Designing a minibinder against ScpB

A tyrosine projecting from a helix was the landmark of this site on ScpB, a subunit of the bacterial SMC-Scp complex. Around it lay leucines, the edge of a strand and several charged side chains.

Target sequence: MEREKIKLIIEVLLFTSHEPLTEKSLTEVLEGVDKESIKKALGELRKEYQEKRNLEIREVAGGYQIFTSPDYAPWIEKLHRTRPTKLSQAALETLAMVAYNQPVIRAEIESIRGVDVSGVLYTLLEKNLIKILGKKKVIGRPLLYGITDDFLKYFGLKDVSELPSVKEVKEMIPNRKSAKTSQKTQKSLRSSRALGALAVAKEEVSDETEEPKEEN

Starting binder sequence: SNILDLLEYFEQEFDDAMRIIRRGDASPEEREAIRRKLAFLDERLAELGARVGRMLDFAQRRGITVRIGGKTLQEILDAIRELRRQVRALM

None of these binders was made or tested, and all structures and binding effects were predictions. Swaps were always in the 91-residue binder, so residues numbered above 100, including that tyrosine, Tyr122, belonged to the target. Each trial was compared with the baseline, the best design up to that point.

Trial 1 swapped leucine 6 to phenylalanine and glutamate 13 to aspartate, both in the binder's first helix. Leu6 had rested against Tyr122 and Leu125, and Glu13 had formed a salt bridge with Arg106. Predicted binding was greatly reduced, and the variant could not be placed reliably on the target. A crowding ring or an acid with too little reach could have been responsible.

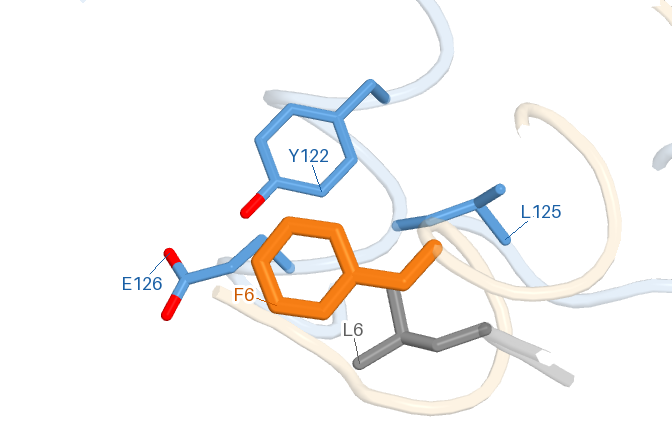
Leucine 6 to phenylalanine, overlaid on the earlier pose, with the old side chain gray, the new one orange and target Tyr122, Leu125 and Glu126 blue. In every panel, a dashed line is a polar contact in that particular model; only those that persist from model to model count as bonds in the text.

Trial 2 changed methionine 55 to glutamate, at a second-helix position with no lasting target contact. The result was a far better predicted binder and became the baseline. Glu55 made no lasting contact either, but binder Asn2 gained a hydrogen bond to the Glu126 backbone, and Leu6 settled against Glu126. The benefit was presumably indirect.

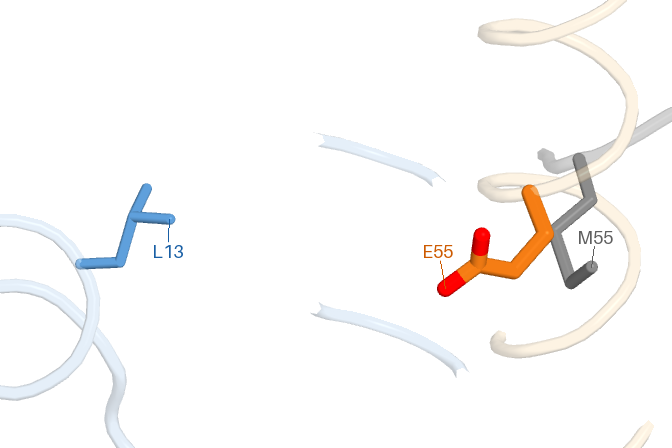
Methionine 55 to glutamate, with target Leu13.

Trial 3 swapped aspartate 5 to proline in the first helix. Asp5 had lain against Lys131 and Ile132 and hydrogen-bonded to the Ile132 backbone. This was computed to be strongly unfavorable. Pro5 only grazed Ile132, although Glu13 gained a hydrogen bond to Ser118. In this baseline, apparently, nothing made up for the lost hold on the strand.

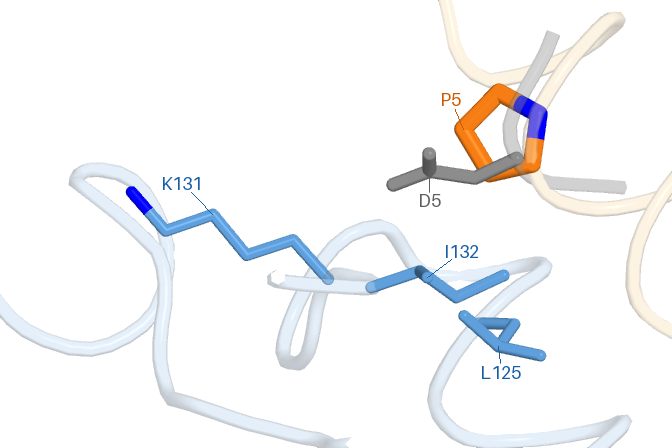
Aspartate 5 to proline, with target Leu125, Lys131 and Ile132.

Trial 4 changed tyrosine 9 to methionine. From the first helix, Tyr9 had pressed on Tyr122 and Leu125 and hydrogen-bonded to the Ser118 backbone. Predicted binding was essentially unchanged, and the baseline stayed. Met9 fitted against Ser118, Leu121, Tyr122 and Leu125, while binder Glu13 and Lys37 bonded to Ser118 and Phe40 reached Gly119. Flexible nonpolar packing may have offset the missing hydroxyl.

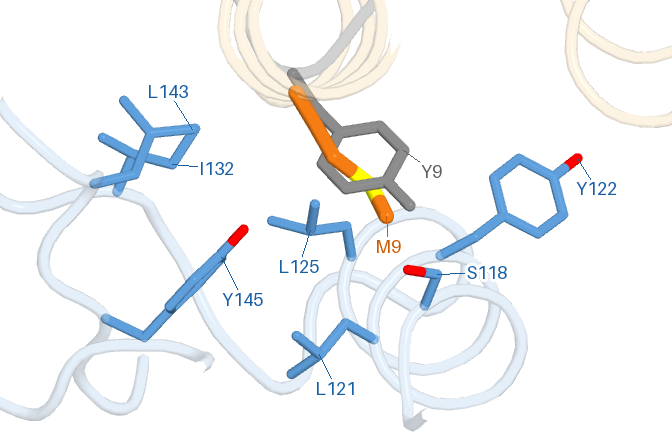
Tyrosine 9 to methionine, with target Ser118, Leu121, Tyr122 and Leu125.

Trial 5 swapped glutamate 47 to aspartate, shortening a second-helix side chain that had just brushed Tyr122. The swap was computed to be about neutral and was not kept. Asp47 had no persistent partner, and there had probably been little to lose.

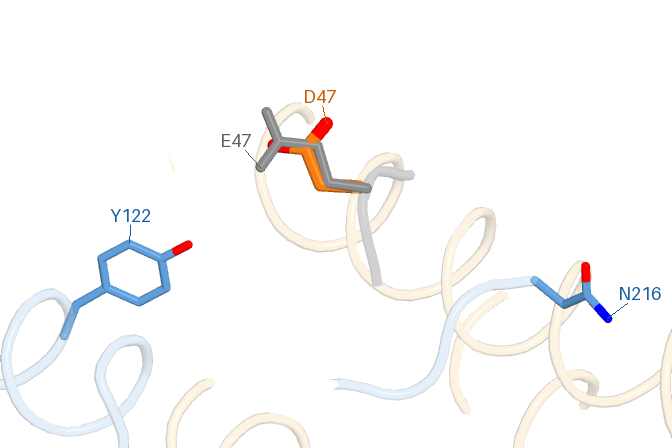
Glutamate 47 to aspartate, with target Tyr122 and Asn216.

Trial 6 combined leucine 6 to alanine with glutamate 13 to phenylalanine. Leu6 had touched Tyr122, Leu125 and Glu126, and Glu13 had paired with Arg106. This was a much poorer predicted binder, with no dependable placement. Alanine offered less nonpolar surface and phenylalanine no charge, so either swap could have done the damage.

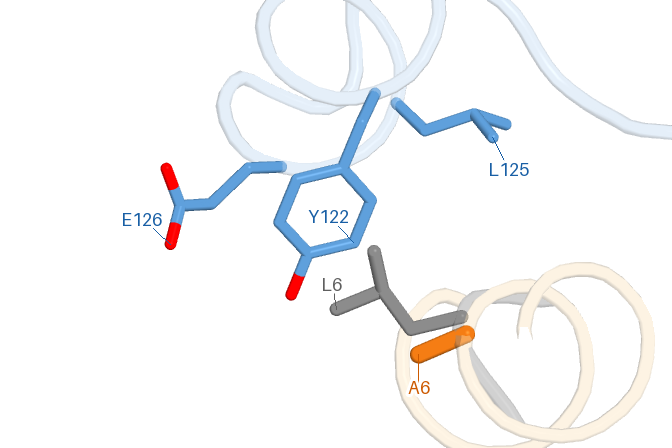
Leucine 6 to alanine, with target Tyr122, Leu125 and Glu126.

Trial 7 changed leucine 6 to proline, glutamine 12 to histidine and arginine 44 to histidine. Leu6 had sat against Tyr122, Leu125 and Glu126, first-helix Gln12 against Leu143, and second-helix Arg44 against Tyr122. Predicted binding was sharply reduced. The binder shifted, Pro6 kept only Tyr122, and Asn2 lost its bonds to the target backbone. His44 still met Tyr122, His12 bonded to the Arg141 backbone, and binder Arg51 paired with Glu126. Proline may have distorted the helix, though its effect was not isolated.

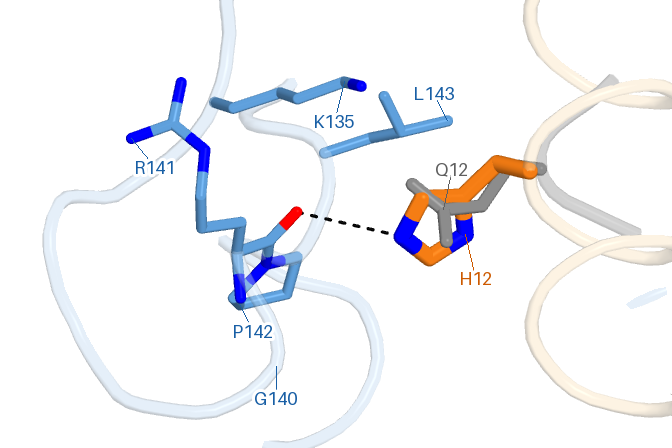
Glutamine 12 to histidine, with target Gly140, Arg141 and Leu143.

Trial 8 paired tyrosine 9 to methionine with phenylalanine 40 to tyrosine. Tyr9 had engaged Ser118, Tyr122 and Leu125, and second-helix Phe40 had leaned on Tyr122. The pair was computed to be highly unfavorable. Met9 still met Tyr122 and Leu125, but Tyr40 merely skimmed Ser118, Gly119 and Tyr122, and Leu6 left Glu126. Since Met9 alone had been neutral, the added hydroxyl at position 40 probably fitted badly, at least alongside methionine.

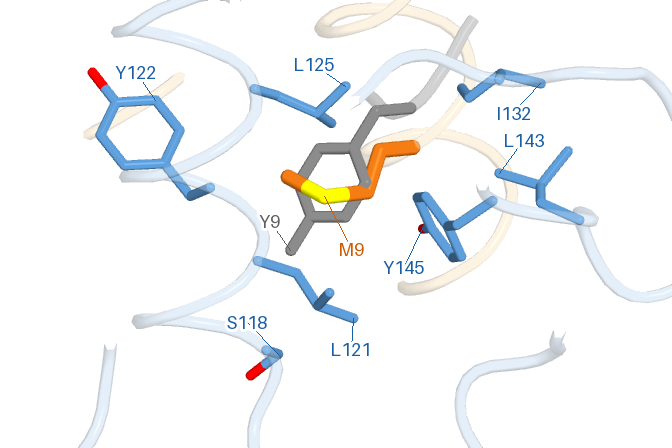
Tyrosine 9 to methionine, with target Ser118, Tyr122 and Leu125.

Trial 9 swapped arginine 44 to leucine, where the arginine had lain against Tyr122. A far poorer predicted binder resulted. Leu44 kept that contact, but neighboring Phe40 lost its own contact with the ring. A branched side chain may have upset packing that the long, flexible arginine allowed.

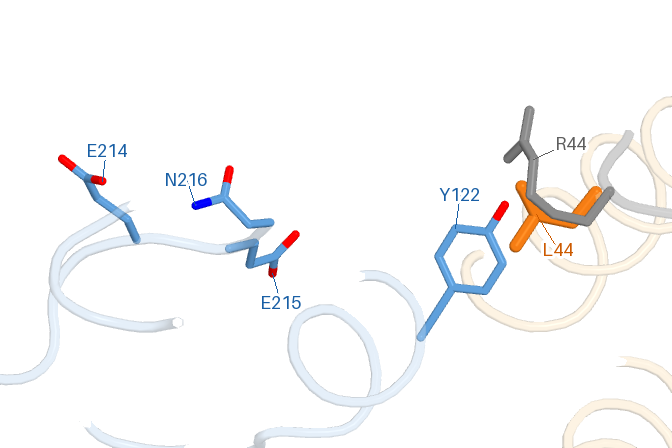
Arginine 44 to leucine, with target Tyr122, Glu214, Glu215 and Asn216.

Trial 10 changed asparagine 2 to tyrosine, aspartate 5 to valine and glutamate 8 to tyrosine. Asn2, in the opening loop, had bonded to the backbone of Leu125 and Glu126. Asp5 had held Lys131 and Ile132, and first-helix Glu8 had touched Ile132 and Leu143. Predicted binding was heavily reduced, and no trustworthy pose emerged. Lost hydrogen bonds and added bulk were both plausible causes.

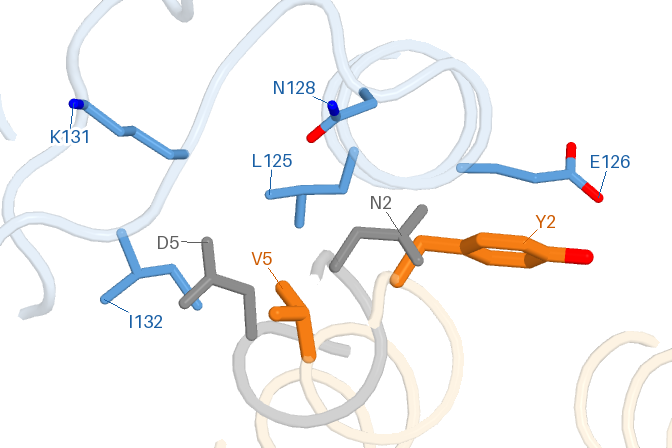
Asparagine 2 to tyrosine and aspartate 5 to valine, with target Leu125, Glu126 and Ile132.

Trial 11 swapped glutamate 47 to threonine, at the fringe of Tyr122. The variant was about as good a predicted binder as the baseline, which was retained. Thr47 made no stable contact, suggesting that the acid had contributed little.

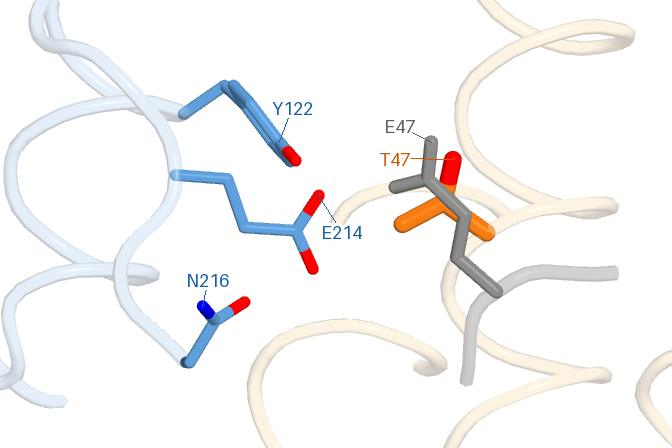
Glutamate 47 to threonine, with target Tyr122, Glu214 and Asn216.

Trial 12 combined aspartate 5 to proline, arginine 44 to lysine and alanine 46 to serine. Asp5 had held Lys131 and Ile132, Arg44 had touched Tyr122, and second-helix Ala46 had no regular partner. The set was computed to be unfavorable. Lys44 stayed on Tyr122 and Ser46 remained free, while Pro5 scarcely reached Ile132 and Leu6 lost Glu126. The looser contacts along the first helix may have been the cost.

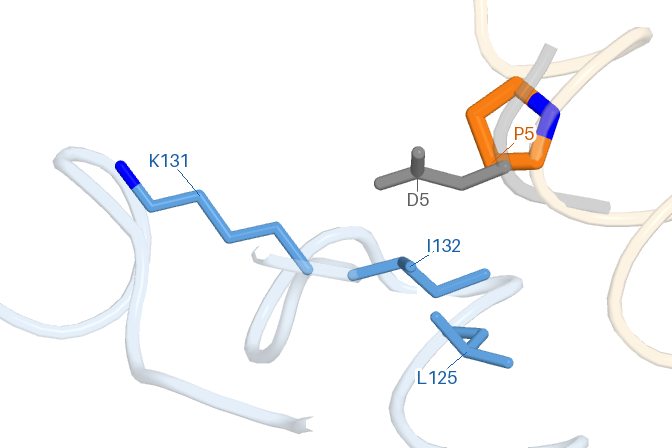
Aspartate 5 to proline, with target Leu125, Lys131 and Ile132.

Trial 13 changed asparagine 2 to glutamine, glutamate 8 to leucine and glutamate 47 to lysine. Asn2 had bonded to the Leu125 and Glu126 backbone, Glu8 had touched Ile132 and Leu143, and Glu47 had grazed Tyr122. Predicted binding was improved, and all three swaps entered the baseline. Gln2 preserved the backbone bonds, Leu8 rested on Ile132, and Lys47 formed a salt bridge with Glu126, which Leu6 no longer touched. The new charge pair and the nonpolar match with Ile132 could each have helped.

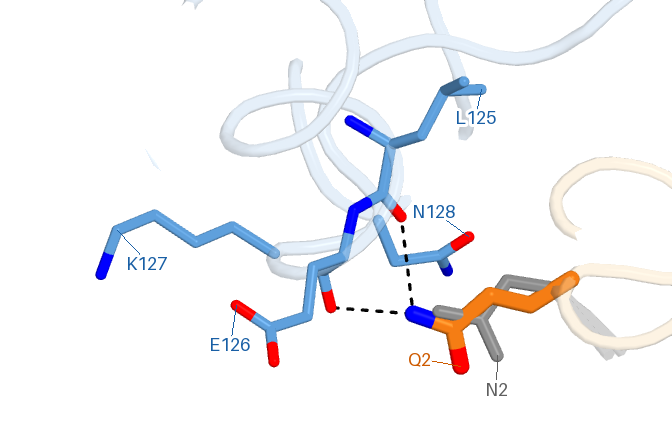
Asparagine 2 to glutamine, with target Leu125, Glu126, Lys127 and Asn128.

Trial 14 joined tyrosine 9 to methionine with isoleucine 34 to valine. Tyr9 had contacted Ser118, Tyr122 and Leu125, whereas second-helix Ile34 had no steady partner. Predicted binding was roughly unchanged, so neither swap was kept. Val34 stayed out of contact, Met9 traded the Ser118 hydrogen bond for packing against Leu121, and Glu13 bonded to Ser118, apparently an even exchange.

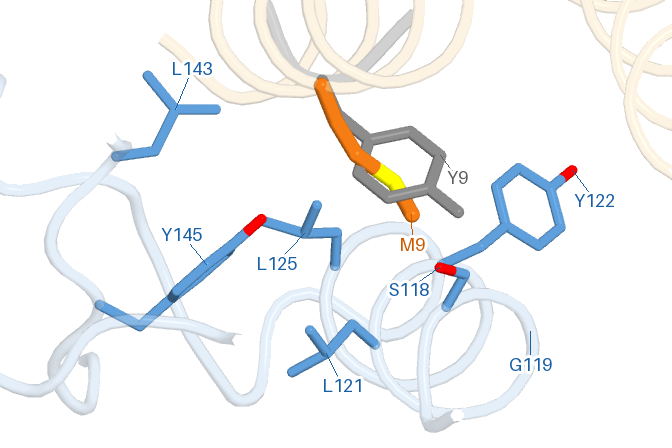
Tyrosine 9 to methionine, with target Ser118, Leu121, Tyr122 and Leu125.

Trial 15 swapped glutamate 13 to glutamine, at the salt bridge with Arg106. This gave a poorer predicted binder. Gln13 hardly touched Arg106, although Asp5 picked up Lys131 and binder Lys37 no longer sat near the like charge of Arg106. Because glutamine is nearly the same size as glutamate, the negative charge was probably what mattered.

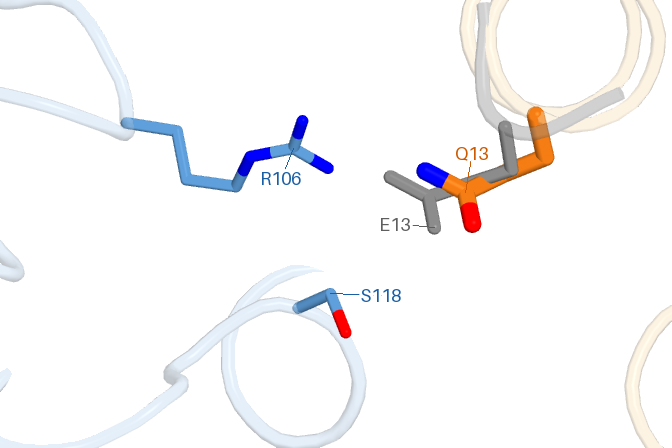
Glutamate 13 to glutamine, with target Arg106 and Ser118.

Trial 16 changed glutamine 2 to phenylalanine, glutamate 13 to phenylalanine and arginine 44 to tyrosine. Gln2 had bonded to the Leu125 and Glu126 backbone, Glu13 had paired with Arg106, and Arg44 had flanked Tyr122. Together the swaps were computed to be very unfavorable, leaving the binder's position uncertain. Phenylalanine could supply neither the hydrogen bonds nor the salt bridge, but no single swap could be blamed.

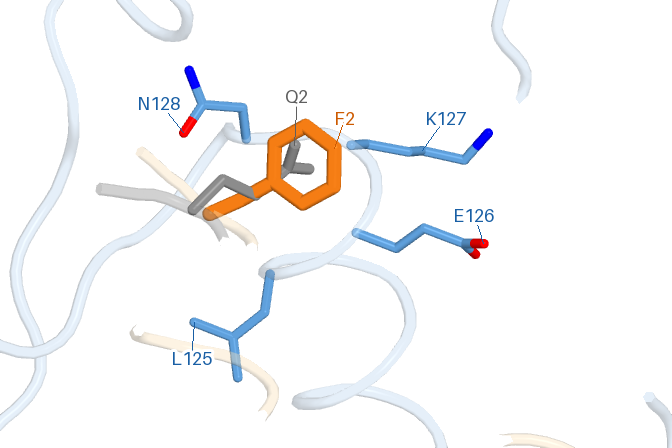
Glutamine 2 to phenylalanine, with target Leu125, Glu126, Lys127 and Asn128.

Trial 17 swapped leucine 8 to alanine and glutamate 13 to lysine, replacing the partners of Ile132 and Arg106 respectively. Predicted binding was greatly reduced. Ala8 only brushed Ile132 and Leu143, and Lys13 bonded to Ser118 with the salt bridge gone. Reversing the charge near Arg106 likely hurt, perhaps along with the thinner packing.

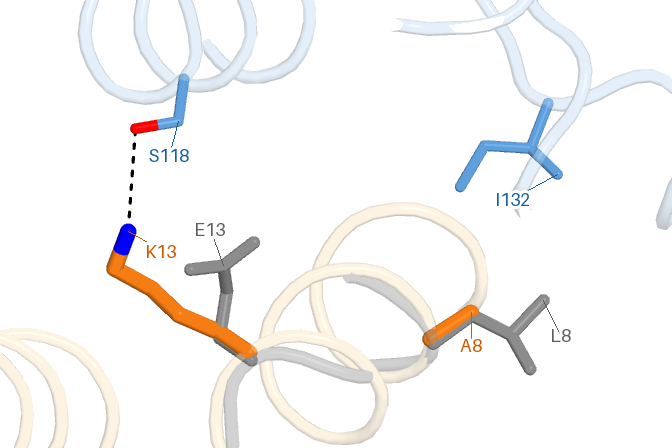
Leucine 8 to alanine and glutamate 13 to lysine, with target Ser118 and Ile132 and the old binder overlaid on the new pose.

Trial 18 combined aspartate 5 to proline with phenylalanine 10 to leucine. Asp5 had touched Ile132 and bonded to its backbone, and first-helix Phe10 had lain against Tyr122. The variant was a better predicted binder and became the baseline. Pro5 again only grazed Ile132, while Leu10 kept Tyr122. Leu6 regained Glu126, Tyr9 reached Leu121, and Gln2 met Asn128 but lost its bond to Glu126. The smaller leucine may have let the helix settle closer, although it was never tried alone. Designs with Pro5 had fared worse on an earlier baseline, so proline's effect may have depended on its neighbors.

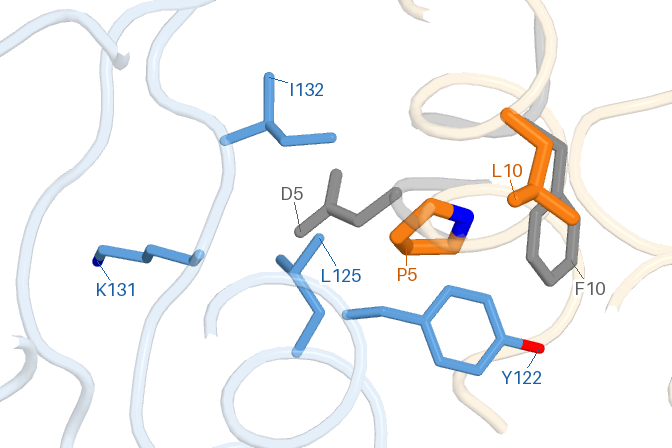
Aspartate 5 to proline and phenylalanine 10 to leucine, with target Tyr122, Leu125, Lys131 and Ile132.

That design was the best overall, a far better predicted binder than the start, with a confidently modelled interface. It carried Gln2, Pro5, Leu8, Leu10, Lys47 and Glu55.

Final binder sequence: SQILPLLLYLEQEFDDAMRIIRRGDASPEEREAIRRKLAFLDERLAKLGARVGRELDFAQRRGITVRIGGKTLQEILDAIRELRRQVRALM

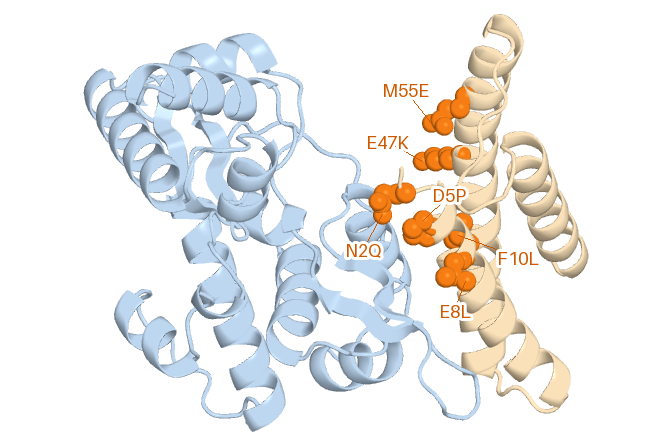
The final complex, with the target pale blue, the binder pale orange and the side chains that differed from the start as orange spheres.

The predictions favored a binder that surrounded target Tyr122 with Leu6, Tyr9, Leu10, Phe40 and Arg44. Position 9 accepted either tyrosine or methionine, whereas leucine at 44, and designs with tyrosine at 40 or a replacement for Leu6, fared badly. Beside this core, the best design placed Leu8 against Ile132 and Leu143, and offered the amides of Gln2 and Gln12 to the target backbone.

For charge, the predictions favored acids facing Arg106, supplied by Glu13 and Asp16, and every design lacking Glu13 was a poorer predicted binder. Glutamate at 55 was favored without steady contact, while Lys47 and Pro5 were supported only in combination. The things to avoid were neutralizing or reversing position 13, adding several aromatic rings at polar contacts, and disturbing the close packing around Tyr122.